The starting design is a 94-residue helical minibinder that rests mainly with helices 1 and 4, and the loop after helix 4, against phytanoyl-CoA dioxygenase from a Gammaproteobacteria bacterium.

Target sequence: MTVRDIRSVEVFGLPMWEIELPEMHAHNDAIIALFAGMIDSGEIKANAHGFGYQTPSTLMDQSVFPQTYFRDVLGEFFVETCRQILMHSPVEVGFPVEWNNTLTLGWALIQTSDNLGEQPWHAHVPATLSGCYYVSTCGREDQGNFEFMNPTAENYFQPAQGQLTPKAGNMIIFPSFLRHRPGPSPEATQTRISLCLDSYWTPSVAKAADT

Starting design: MTRAEARAILRILHKMLEIALGGRDDVPSLEELEDAFDDFEDEYGDDYDDDELLAAFLRALREEAEELDDERAKHHYDNVIGTVAIDNNIALER

Helix 1 lies on target L103, L105, P126 and Y200, while helix 4 runs from the target's P120–P126 loop toward its Q54 and S57. Every structure and effect on binding described here is computed, not measured.

Q: On helix 4, binder H76 has no steady contact. Binder D87 hydrogen-bonds to target Q54 and H124, rests on W107 and sits near acidic D198. Can the H76Q/D87N variant out-bind the start in the predictions?

A: Yes, it can, and it becomes the working design. Q76 grazes target V125 and P126, while N87 keeps the old contacts and hydrogen-bonds to target D198. Relief of charge repulsion probably helps, though neither substitution is tested alone.

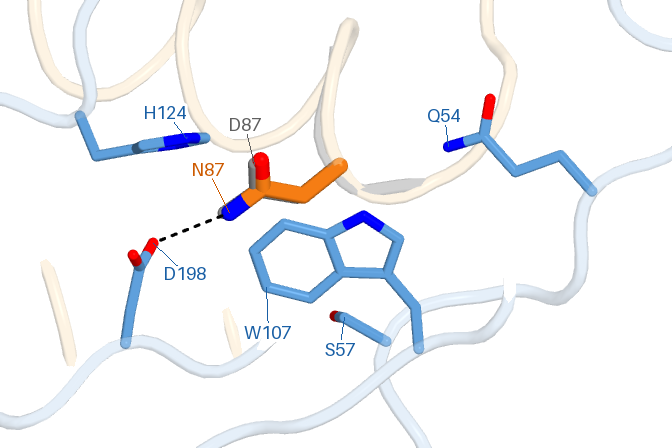
D87N beside target Q54, W107, H124 and D198, with the old side chain gray, the new one orange and target residues blue. In every panel, a dashed line is a polar contact in that particular model; a bond that most other predictions lack is treated as absent in the text.

Q: Neither binder A6 (helix 1) nor R72 (helix 4) steadily touches the target. Would dropping A6V/R72Y mean missing a better predicted binder?

A: Yes, keep the pair; it is predicted to bind better. Neither new residue makes steady contact, so the interface leaves the gain unexplained.

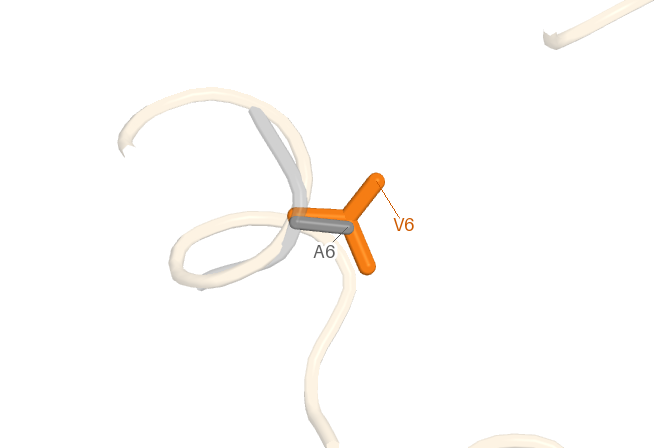
A6V, with no target residue near enough to draw.

Q: Binder A8, on helix 1, just brushes target T58. Give me a call on A8R: keep, cut, or indifferent?

A: Keep; predicted binding improves greatly. R8 lies against target T58 and V64 and forms a salt bridge with D61. Its length and positive charge seem to suit a patch beyond alanine's reach.

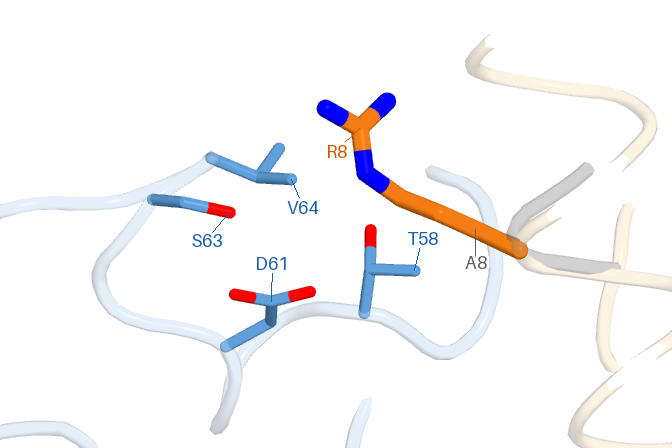
A8R beside target T58, D61 and V64.

Q: Binder T83, on helix 4, leans on target H124 and hydrogen-bonds to the V125 backbone. Is T83I expected to out-bind the working design?

A: No, it falls far short. I83 touches both residues, but the hydroxyl's bond is gone, and binder N87 loses its bond to target H124. These polar losses apparently outweigh a new bond from binder N79 to target V125.

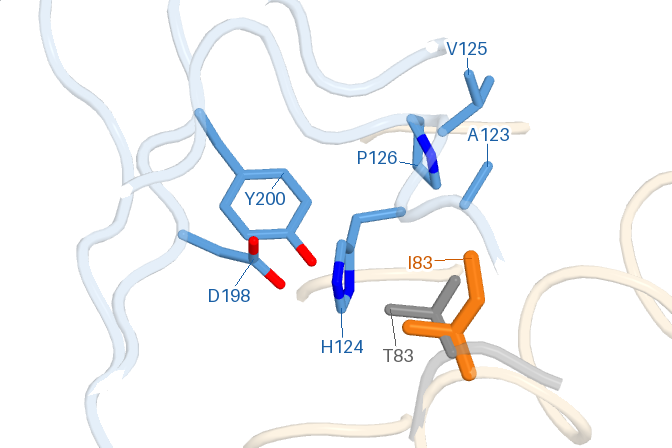
T83I beside target H124, V125 and D198.

Q: On helix 4, binder Q76 grazes target P126 and binder V80 rests on it. Would dropping Q76Y/V80L forfeit a predicted gain?

A: No, drop it; modelled binding declines sharply. Y76 lies on target V125 and P126, and L80 still meets that proline. Two larger side chains may crowd this loop, though the contacts give no clear cause.

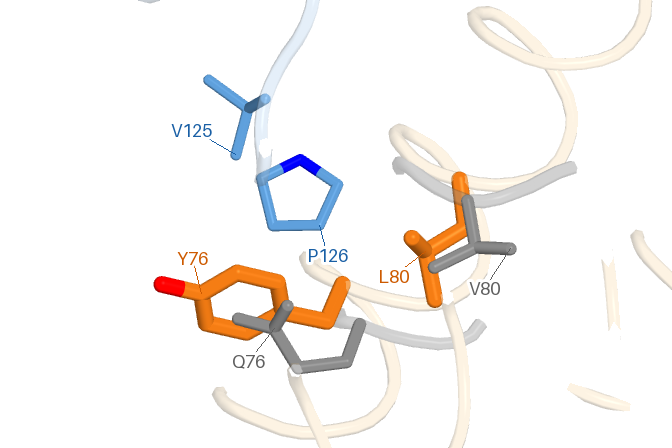
Q76Y and V80L beside target V125 and P126.

Q: Binder N87 rests on target W107 and hydrogen-bonds to Q54, H124 and D198. What is the call on N87H: keep, cut, or indifferent?

A: Cut; predicted binding is much worse. H87 adds contact with target S57 and keeps the D198 bond, but loses the one to H124. The ring may be unable to link both partners as the compact amide does.

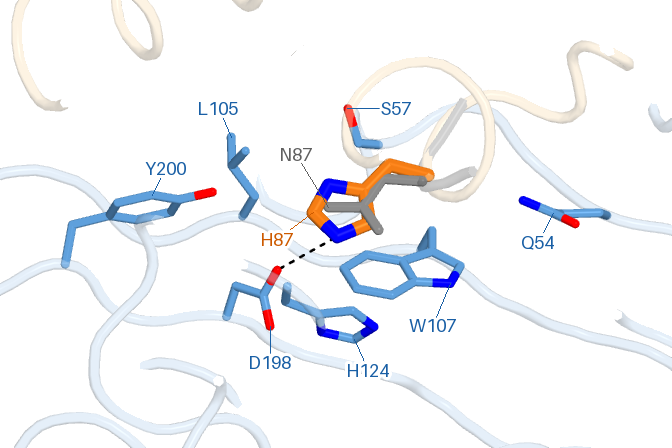
N87H beside target S57, W107, H124 and D198.

Q: Binder A20 (helix 1) sits on target P126. Binder N88 (helix 4) touches target P56 and hydrogen-bonds to S57. Can A20E/N88Y beat the working design in predicted binding?

A: No, it falls far short. The variant cannot be placed reliably, so its contacts are unknown. Either larger side chain might fit poorly.

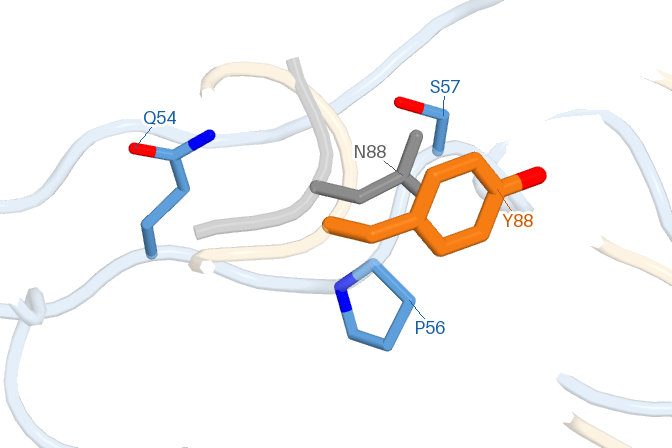
N88Y beside target Q54, P56 and S57.

Q: Binder M16 (helix 1) touches target Y200, and binder N88 bonds to both backbone and side chain of target S57. Would dropping M16W/N88D mean missing a better predicted binder?

A: Yes, keep it; computed binding improves. W16 spreads across target L103, L105, P126, A127 and Y200, while D88 retains the bonds to target S57. Binder D51, on helix 3, gains a salt bridge with target K45. The broad ring plausibly fills a hydrophobic patch, but this step cannot divide the credit.

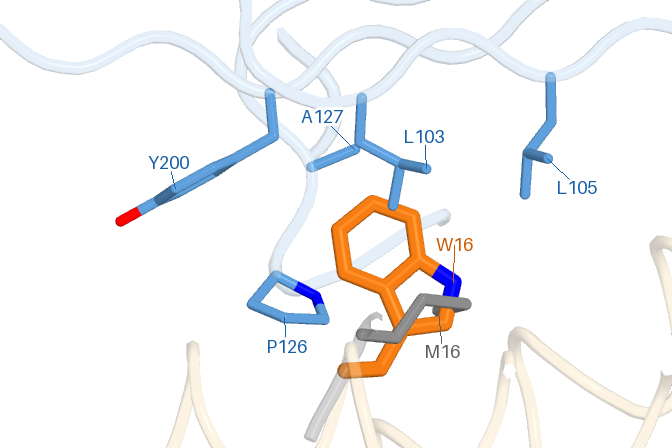
M16W among target L103, L105, P126, A127 and Y200.

Q: Binder A20 still sits on target P126. Your call on A20F: keep, cut, or indifferent?

A: Cut; predicted binding worsens greatly. F20 also reaches target Y200, but binder I19 leaves target P126 and binder T83 loses its bond to target V125. The bulk probably disturbs how the binder seats on this loop.

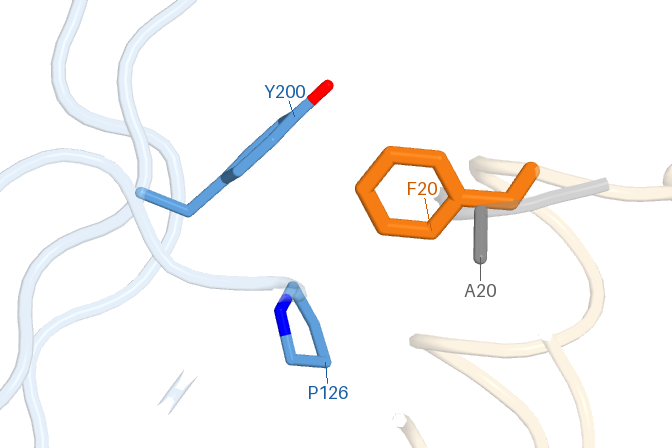
A20F beside target P126 and Y200.

Q: On helix 4, binder I86 lies against target P120 and H122, and binder D88 bonds to target S57. Is I86L/D88S predicted to out-bind the working design?

A: No, it does far worse. L86 keeps the same partners, but S88 loses the packing and backbone bond with target S57, retaining only the side-chain bond. That loss may matter, as may leucine's different shape.

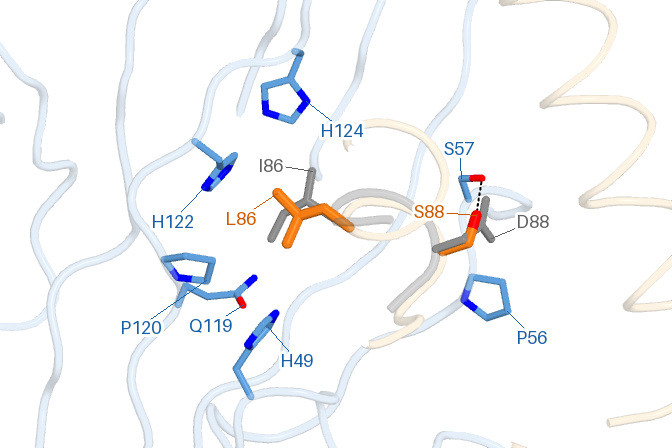
I86L and D88S beside target S57, P120 and H122.

Q: On helix 1, binder R8 now bonds to target S57 and touches T58, while binder I19 meets target P126 and Y200. Would dropping R8W/I19V forfeit a predicted gain?

A: No, drop it; computed binding declines. W8 keeps arginine's current partners and adds target L105, and V19 keeps isoleucine's. The lost charge or valine's smaller size could be responsible; the contacts do not settle it.

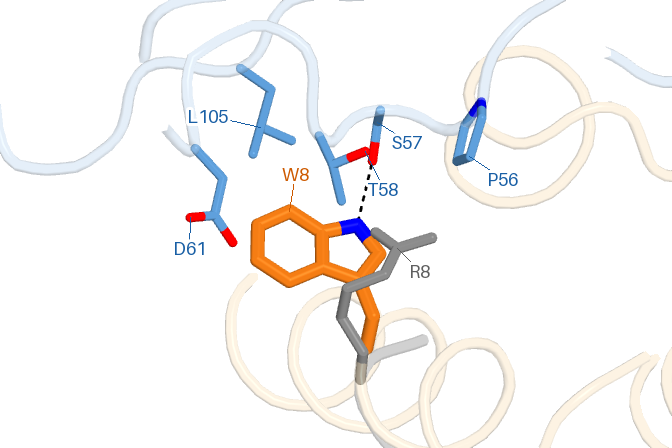
R8W beside target S57, T58, D61 and L105.

Q: Binder N89, in the loop after helix 4, hydrogen-bonds to the backbone of target A46 and A48 and touches N47 and Q54. Can N89Q out-bind the working design in the model?

A: No, it falls far short, with no dependable placement on the target. The extra methylene may push the amide past its backbone partners.

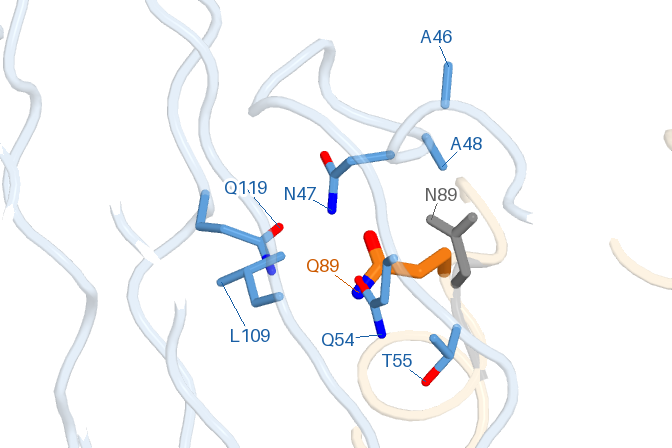
N89Q overlaid on the earlier design's pose, beside target A46, N47, A48 and Q54.

Q: Binder T83 still leans on target H124 and bonds to the V125 backbone. Give me a call on T83H: keep, cut, or indifferent?

A: Indifferent; predicted binding is about flat, so threonine stays. H83 bonds to target D198 and the H124 and V125 backbone, while binder V80 leaves target P126. Gains and losses may cancel.

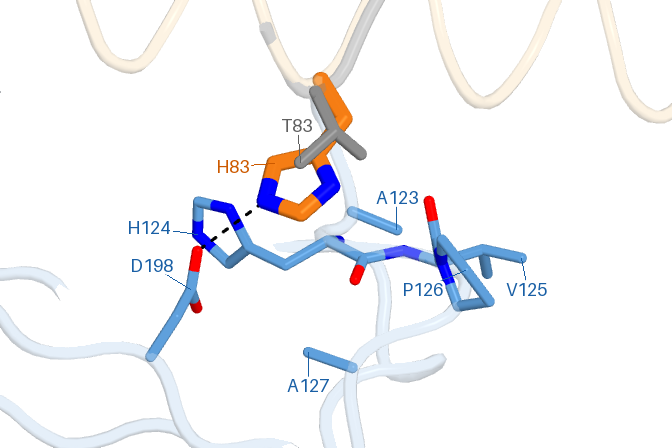
T83H beside target H124, V125 and D198.

Q: Binder N87 links target H124 and D198, and binder D88 holds target S57. Would dropping N87K/D88E mean missing a better predicted binder?

A: No, drop it; modelled binding declines steeply. K87 forms a salt bridge with target D198 but loses H124, and E88 loses the bond to target S57's backbone. Longer side chains seem to fit poorly here despite the favorable charge pair.

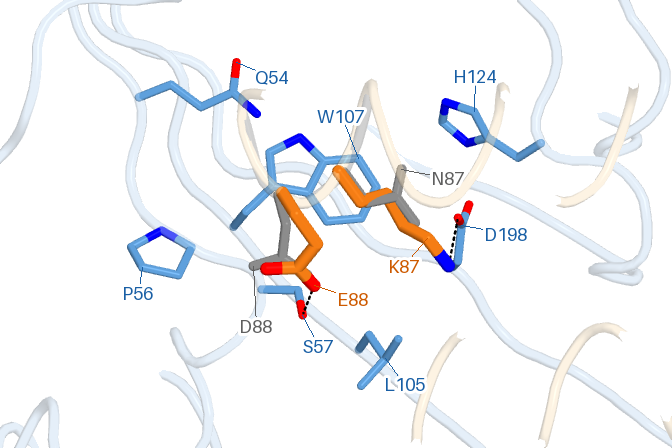
N87K and D88E beside target S57, H124 and D198.

Q: Binder N89 still bonds to the backbone of target A46 and A48. What about N89Y: keep, cut, or indifferent?

A: Cut; predicted binding is far worse, and the binder's position becomes uncertain. Tyrosine probably cannot reproduce the small amide's bonds.

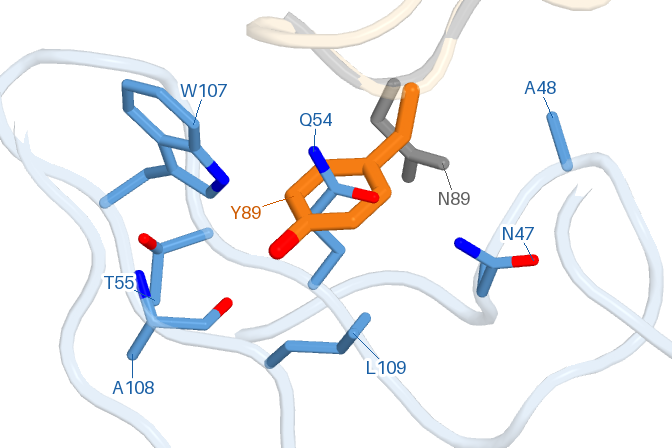
N89Y overlaid on the earlier design's pose, beside target N47, A48 and Q54.

Q: Binder D88 bonds to target S57, and binder A91, in the following loop, rests on target A48 and H49. Is D88M/A91L expected to out-bind the working design?

A: No, it falls far short, and no trustworthy complex emerges. Lost hydrogen bonding at binder position 88 or added bulk at 91 might explain it.

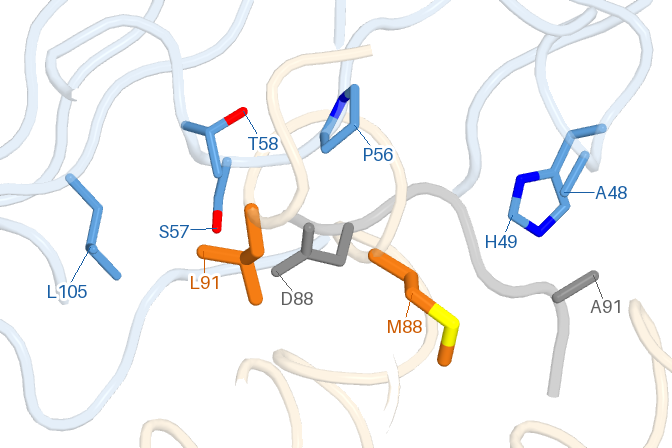
D88M and A91L overlaid on the earlier design's pose, beside target A48, H49 and S57.

The best design carries A6V, A8R, M16W, R72Y, H76Q, D87N and N88D. Its interface is confidently modelled, and it is predicted to bind far better than the start.

Final design: MTRAEVRRILRILHKWLEIALGGRDDVPSLEELEDAFDDFEDEYGDDYDDDELLAAFLRALREEAEELDDEYAKHQYDNVIGTVAINDNIALER

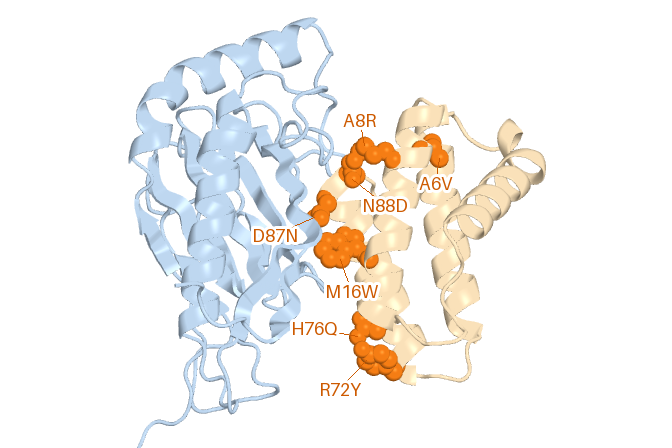
The final complex, with the target pale blue, the binder pale orange and side chains that differ from the start as orange spheres.

On binder helix 1, the predictions favor arginine at 8, near target S57, T58 and D61, the only gain traced to a single substitution. For the target's hydrophobic patch around L105, P126 and Y200, they favor a broad aromatic at binder 16 (introduced with D88), alongside isoleucine at 19 and a small residue at 20.

On helix 4 and the following loop, they favor precise polar contacts: a hydrogen-bonding side chain at 83 for target V125's backbone, a neutral amide at 87 between target H124 and D198, aspartate or asparagine at 88 for target S57, and asparagine at 89 for the backbone of target A46 and A48. They argue against longer side chains at binder 87–89, a purely hydrophobic 83, and added bulk at 20 or at 76 and 80 together. Here, extra contacts alone do not ensure better predicted binding.